A minibinder against a Nocardiopsis DNA excision repair protein

The starting design was a 71-residue minibinder whose three helices and adjoining loops lay against a mostly helical face of its target, a DNA excision repair protein from Nocardiopsis (possibly a single domain of it). Structures and outcomes alike came from computation, not from an assay.

Target sequence: MTIWASDNRSGQVREALTMLLSQGVIDDFRIRPDEEFPFHVQVPAGLVPMTEHQAAHFALGATVAHFGRLARGGNGI

Starting design: SNLSKRQAAELERFLRMVIESPELQAALRESGYEPPPGGSGPAVVDELREIRKRVKSKKVRDAIDKVIAAQ

Folding the sequences together gives this model.
Amino acid sequence: MTIWASDNRSGQVREALTMLLSQGVIDDFRIRPDEEFPFHVQVPAGLVPMTEHQAAHFALGATVAHFGRLARGGNGI
Amino acid sequence: SNLSKRQAAELERFLRMVIESPELQAALRESGYEPPPGGSGPAVVDELREIRKRVKSKKVRDAIDKVIAAQ
Repeated sequence: MTIWASDNRSGQVREALTMLLSQGVIDDFRIRPDEEFPFHVQVPAGLVPMTEHQAAHFALGATVAHFGRLARGGNGI
Repeated sequence: SNLSKRQAAELERFLRMVIESPELQAALRESGYEPPPGGSGPAVVDELREIRKRVKSKKVRDAIDKVIAAQ
């Protein structure tokens, strides 16, 4: 099954989204290379179609927010 | 520190990926860009600084420093 973009940048964004999925931060993601918004990310609010650029921003922010919460102990901030 | 060994290793791996990724580096530099949920680059850098204050792992602290310095 081949759902990836063929370049290294898409691979790095995909790897970051894979980590977010494994940590339970997102519920699912899919890559549909033929679409204007190839990255489809499932968050609690719904499915969010994204460009690669938007997905890079999302993955970066979501990961750092996740670890920020963990580093604070998760209890009170 | 509030991160387990596993959590610290996961964060370090992510930070190394950022260091090696032109696309993720570009996302960190962009201000005024309004991405989907996940925040802007400057807000992410500020949160990395807060994480750095709270983690004891030298590897994680060094990786955070490299990500920030690349900006």

The binder's first helix ran from target Leu70 and Phe67 toward Met19 and Glu15. Its second helix and the following loop covered target His53 through Leu60, while its third helix lay along target Val64 through Arg72. Each mutant was a single substitution in the binder, made on the running best and compared with it.

The first mutant, p.Ala27Leu, enlarged a second-helix residue that touched target His57. Within the binder, this change increased predicted affinity for the target, and the mutant became the running best. Leu27 reached target Ala56 and Leu60 as well as His57. The added nonpolar packing probably outweighed the contacts lost between binder Met17 and target Glu15, and between binder Leu24 and target Ala56.

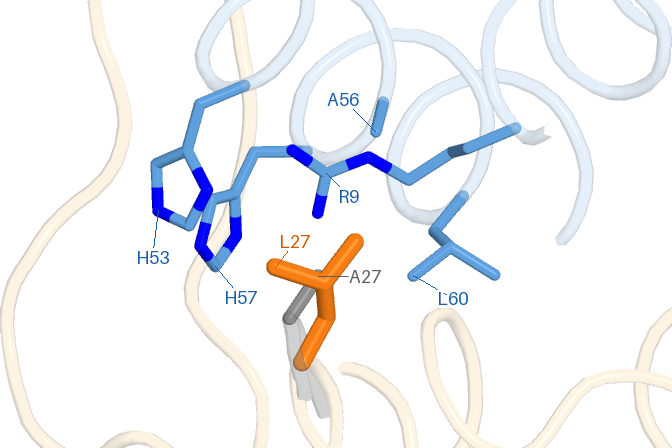
The p.Ala27Leu site, with the old side chain in gray, the new one in orange, and target residues including Ala56, His57 and Leu60 in blue. In every panel, a dashed line is a polar contact in that particular model; the description keeps to bonds found in a majority of the models.

In the first helix, p.Phe14Asn put a small amide in place of a ring that rested on target Leu60 and Thr63. Predicted affinity after this substitution was greatly reduced, and Phe14 was kept. The mutant could not be placed on the target with confidence. Asparagine was probably too short and polar for this hydrophobic patch.

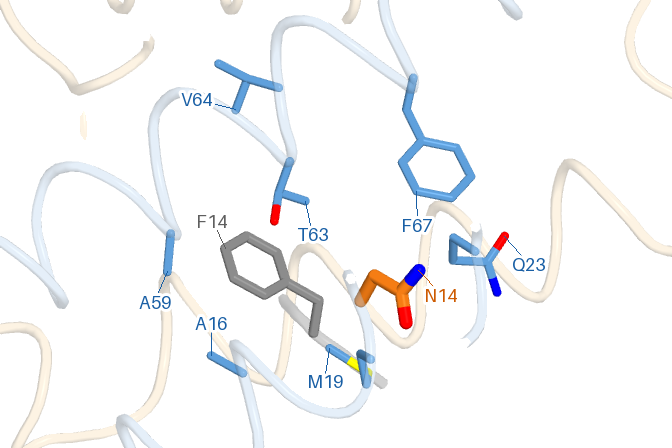
The p.Phe14Asn site, with target residues including Met19, Thr63 and Phe67.

At the same position, p.Phe14Tyr added a hydroxyl to the ring facing target Leu60 and Thr63. With the binder modified in this way, its predicted affinity fell, and phenylalanine stayed. Tyr14 kept both contacts and reached target Ala16, while binder Arg13 gained a salt bridge to target Glu15. Those gains did not explain the decline, though a site that disfavors polar groups would fit both this result and the asparagine one.

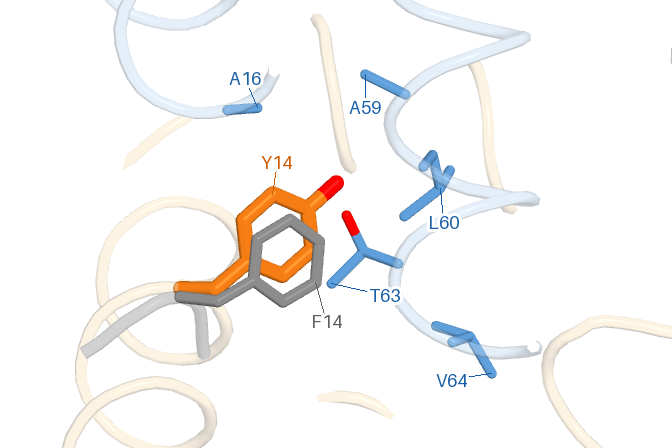
The p.Phe14Tyr site, with target residues including Ala16, Leu60 and Thr63.

In the loop before the third helix, p.Gly39Tyr replaced a glycine that had no consistent contact with the target. Modelled binding under this substitution was improved, and Tyr39 joined Leu27 in the running best. The new ring lay against target Phe58, and the binder shifted. Binder Glu10 gained a backbone hydrogen bond to target Gln23, and binder Arg13 and Phe14 met target Met19 and Leu20, respectively. In exchange, binder Leu27 left target His57, and binder Glu30 lost hydrogen bonds to target His53 and His57. The benefit may have come from the aromatic pairing, the new seating, or both.

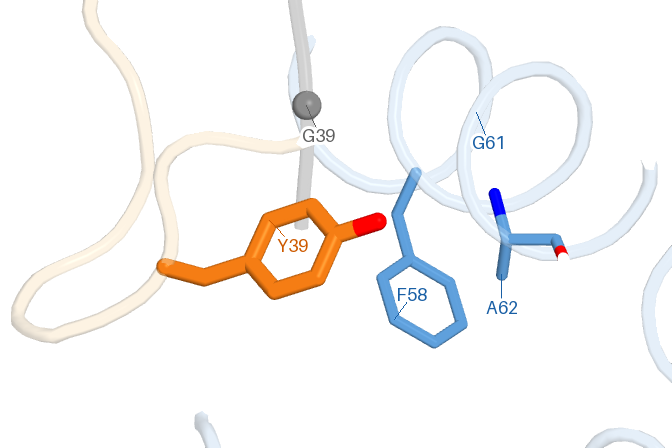
The p.Gly39Tyr site, with target Phe58, Gly61 and Ala62 and the old binder laid onto the new pose.

The substitution p.Met17Lys introduced a positive charge where a first-helix methionine touched target Glu15, Ala16 and Met19. The change sharply decreased predicted affinity and was dropped. Lys17 formed a salt bridge with target Glu15 and touched Gln12, but gave up Ala16 and Met19. Binder Phe14 also lost target Leu20 and Ala59, and binder Glu10 lost its hydrogen bond. A charge pair apparently could not replace the nonpolar packing.

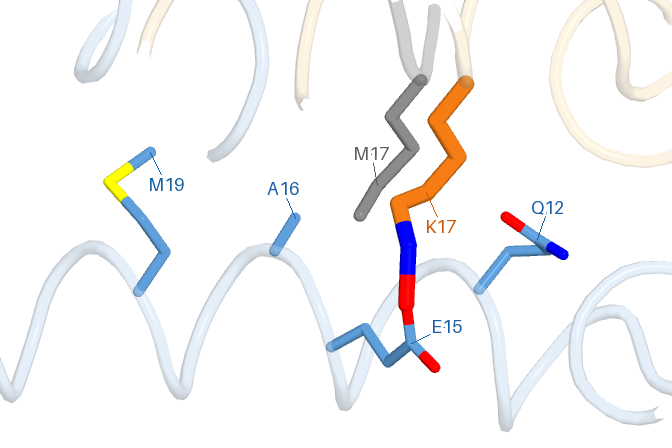
The p.Met17Lys site, with target Gln12, Glu15, Ala16 and Met19.

In the third helix, p.Leu48Trp enlarged a residue that sat against target Val64. Computed affinity afterward was much reduced, so Leu48 remained. No reliable bound arrangement emerged, possibly because the bulky indole could not fit the space that leucine occupied.

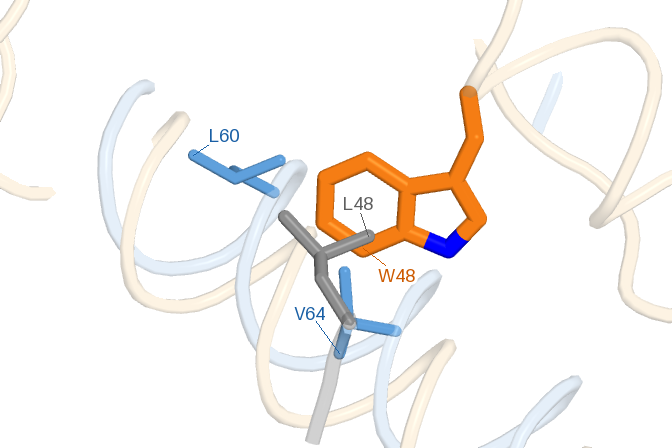
The p.Leu48Trp mutant laid onto the earlier pose, with target Leu60 and Val64.

Near the amino terminus, p.Asn2Ser shortened a residue that touched target Ala71 and hydrogen-bonded to its backbone. Through this modification, predicted affinity held roughly steady, and the running best kept Asn2. Ser2 only grazed target Ala71, which suggested that the hydrogen bond contributed little.

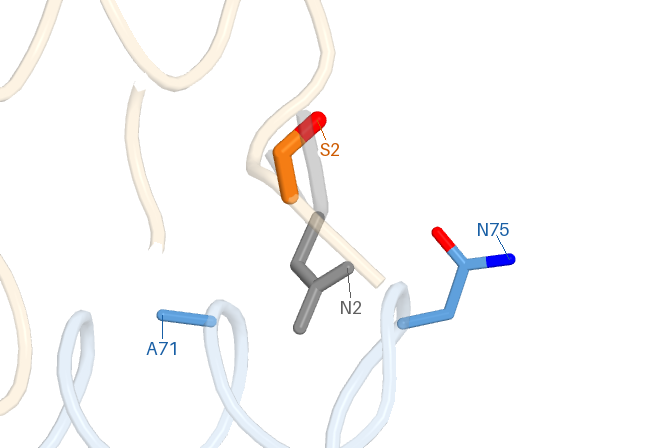
The p.Asn2Ser site, with target Ala71 and Asn75.

The loop substitution p.Glu34Asp shortened an acidic residue that made a backbone hydrogen bond to target Gln54. Predicted binding was impaired, and Glu34 was retained. Asp34 had no lasting target contact. Binder Glu10 also parted from target Gln23, and binder Leu27 lost a backbone hydrogen bond to target His53. Since the charge was unchanged, aspartate may have acted by favoring a different loop shape.

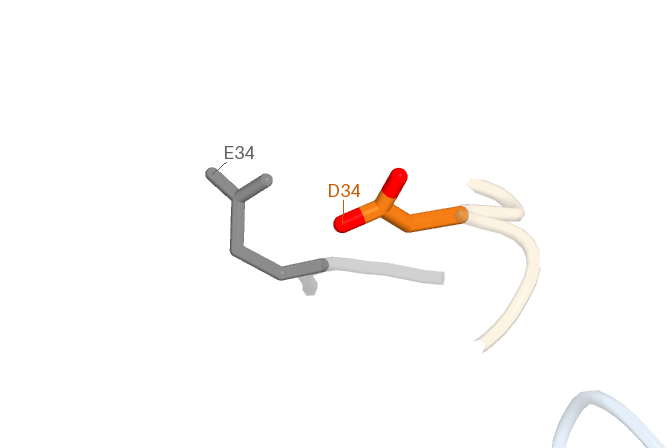
The p.Glu34Asp site, with no target residue near enough to be drawn.

In the third helix, p.Glu47Ile replaced a glutamate that lay against target Val64 and formed a salt bridge with target Arg72. This change greatly decreased expected affinity and was not kept. The mutant's position on the target was uncertain. Isoleucine could offer nonpolar surface but no partner for the arginine, a plausible cause of the loss.

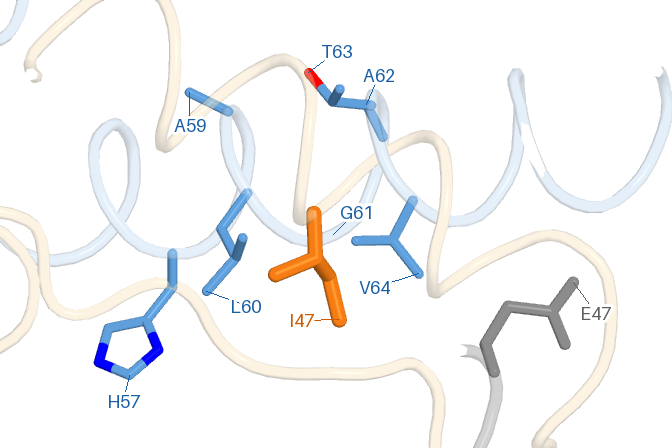
The p.Glu47Ile mutant laid onto the earlier pose, with target residues including Leu60, Gly61 and Val64.

One turn along, p.Glu50Trp put a large ring where glutamate only brushed target Arg72. Predicted affinity after the substitution was essentially unchanged, and Glu50 stayed. Trp50 settled against target Ala71 and Arg72, and binder Gln7 reached target Phe67. However, binder Arg54 lost its contacts with that same alanine and arginine, including a close approach of like charges. The tryptophan seemed to trade one set of contacts for another.

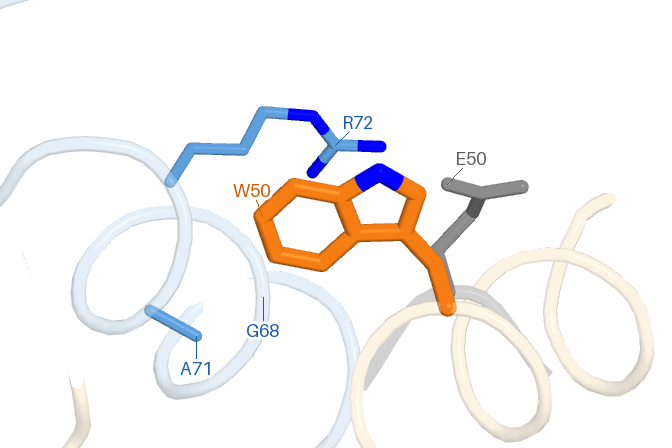
The p.Glu50Trp site, with target Gly68, Ala71 and Arg72.

The mutant p.Gln7Tyr altered a first-helix residue that leaned on target Leu70. With this modification, predicted affinity fell steeply, and Gln7 was kept. Tyr7 met target Phe67 instead, and the binder moved, separating its Glu10 from target Gln23 and its Arg13 from target Met19. Accommodating the ring probably displaced the helix.

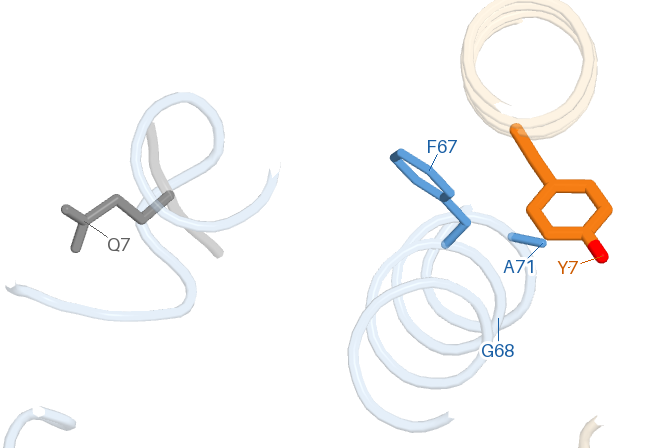
The p.Gln7Tyr site, with target Phe67, Gly68 and Ala71 and the old binder laid onto the new pose.

Further along that helix, p.Leu11Trp replaced a leucine in contact with target Phe67. Modelled binding was severely impaired, and the substitution was discarded. No dependable placement was obtained. Although aromatic rings can pack well together, tryptophan may have been too large for this spot.

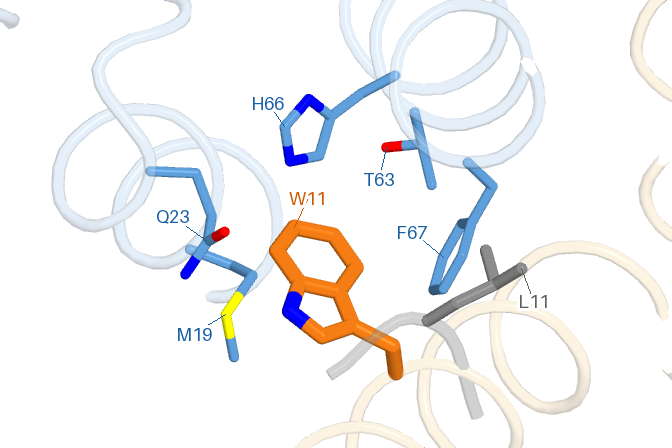
The p.Leu11Trp site, with target residues including Thr63, His66 and Phe67.

The substitution p.Asn2Ile put a branched hydrocarbon in place of the amide bonded to the backbone of target Ala71. It decreased the binder's predicted affinity and was not carried forward. Ile2 touched target Ala71 and Gly74 without that hydrogen bond, and binder Ser21 lost its own bond to target Gln12. Serine had given up the terminal bond at no clear cost, so isoleucine's bulk or nonpolar character, or the distant loss, was the likelier cause.

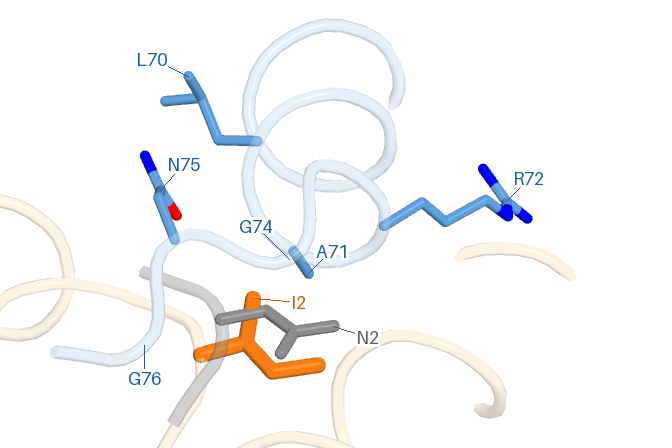
The p.Asn2Ile site, with target residues including Ala71 and Gly74.

The mutant p.Glu47Asp kept the charge but shortened the side chain that met target Val64 and Arg72. Expected affinity afterward was greatly reduced, and Glu47 remained. The complex could not be modelled with confidence. Together with the isoleucine result, this suggested that the position needed both glutamate's charge and its reach.

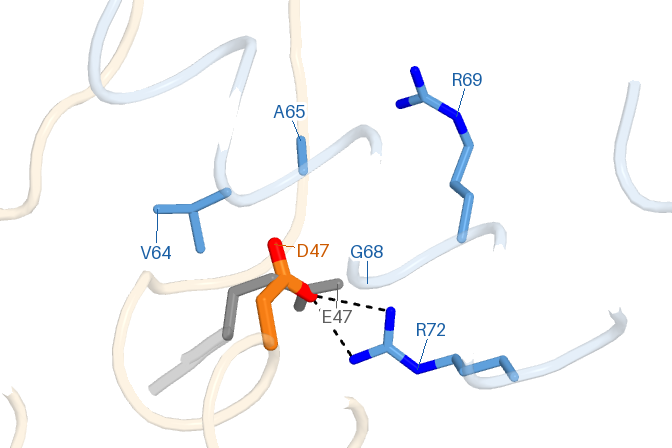
The p.Glu47Asp site, with target residues including Val64, Gly68 and Arg72.

In the long loop, p.Pro35Thr replaced a proline that made only glancing contact with target Gln54. With the binder so modified, computed affinity fell, and Pro35 stayed. Thr35 touched target Phe58, and binder Arg13 exchanged its contact with target Met19 for a salt bridge to Glu15. Binder Met17 and Leu27 gained target Gln12 and His57, respectively, while binder Glu10 left target Gln23. Proline's rigidity may have supported a more favorable seating.

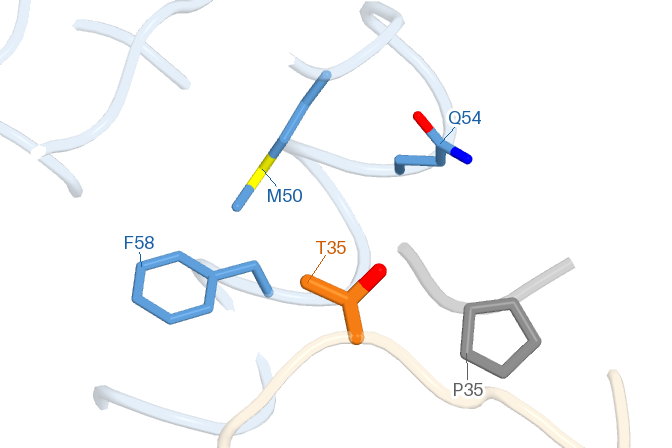
The p.Pro35Thr site, with target Met50, Gln54 and Phe58.

Earlier in that loop, p.Ser31Gln lengthened a residue that just reached target His53. Predicted binding was about preserved, and the running best kept Ser31. Gln31 found no consistent partner on the target, so this side chain probably mattered little to the interface.

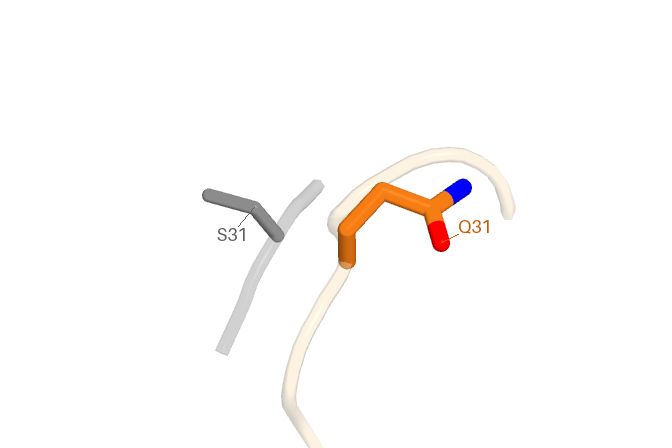
The p.Ser31Gln site, with no target residue near enough to be drawn.

In the second helix, p.Leu28Phe replaced a leucine nestled among target Ala56, His57 and Leu60, with a backbone hydrogen bond to that histidine. The change strongly decreased predicted affinity and was dropped. Of those partners, Phe28 kept only Leu60. The binder shifted, bringing its Phe14 to target Ile3, Trp4 and Val64 while its Glu10 and Arg13 left target Gln23 and Met19. The rigid ring probably fitted the leucine's niche poorly.

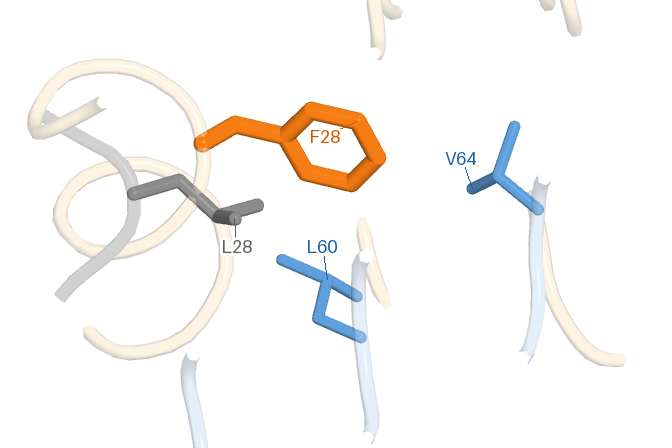
The p.Leu28Phe site, with target Leu60 and Val64 and the old binder laid onto the new pose.

In the amino-terminal loop, p.Leu3Val trimmed a side chain that spanned target Phe67, Leu70 and Ala71. Predicted affinity after this substitution was much reduced, and Leu3 was kept. Val3 reached only target Leu70, while binder Glu10 lost target Gln23 and binder Phe14 lost target Ala59. Leucine's length probably helped anchor this end of the first helix.

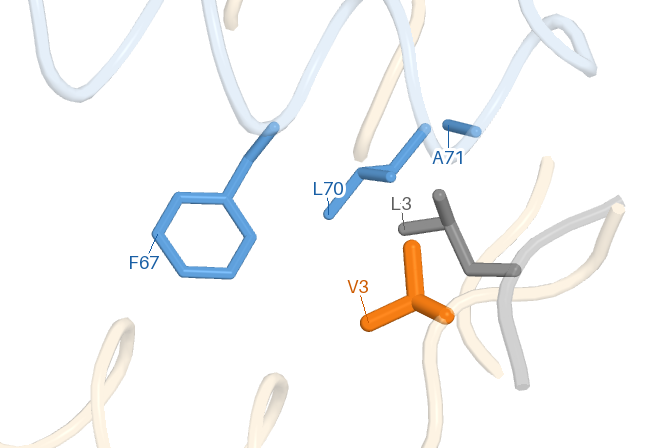
The p.Leu3Val site, with target Phe67, Leu70 and Ala71.

The best design overall carried p.Ala27Leu and p.Gly39Tyr. It was predicted to bind far better than the starting design, and its interface was modelled with confidence.

Final design: SNLSKRQAAELERFLRMVIESPELQALLRESGYEPPPGYSGPAVVDELREIRKRVKSKKVRDAIDKVIAAQ

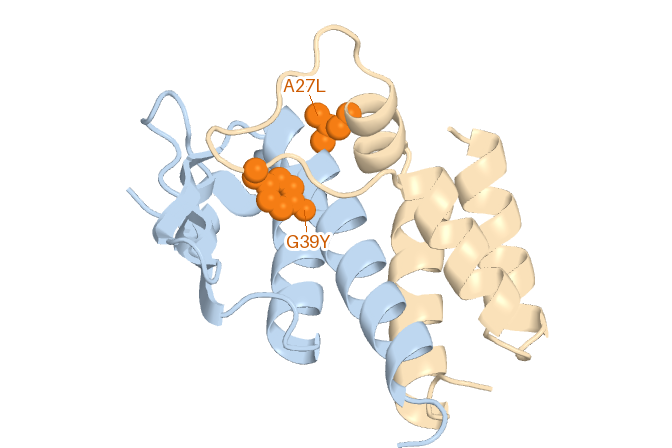
The whole final complex, with the target in pale blue, the binder in pale orange, and the substituted side chains Leu27 and Tyr39 as orange spheres.

The predictions favored a binder that covered the target's nonpolar surface with closely sized side chains. Binder Leu3 and Leu11 met target Phe67, binder Leu28 met target Ala56 and Leu60, and binder Leu48 met target Val64. Binder Phe14 supplied a nonpolar ring between target Met19 and Leu60, beside a flexible, uncharged Met17. The gains came from a leucine at binder position 27, near target Ala56, and a tyrosine at position 39, against target Phe58. The predictions also favored a full-length glutamate at binder position 47, paired with target Arg72, and retention of binder Glu34 and Pro35 in the loop.

They disfavored bulky rings at binder positions 7, 11, 28 and 48, added polarity or charge at 14 and 17, shorter side chains at 3 and 47, and isoleucine at 2 or 47. Serine at binder position 2, glutamine at 31 and tryptophan at 50 were tolerated without predicted benefit. New salt bridges to target Glu15 appeared only in mutants predicted to bind less well, so an extra charge pair was no reason to disturb the existing packing.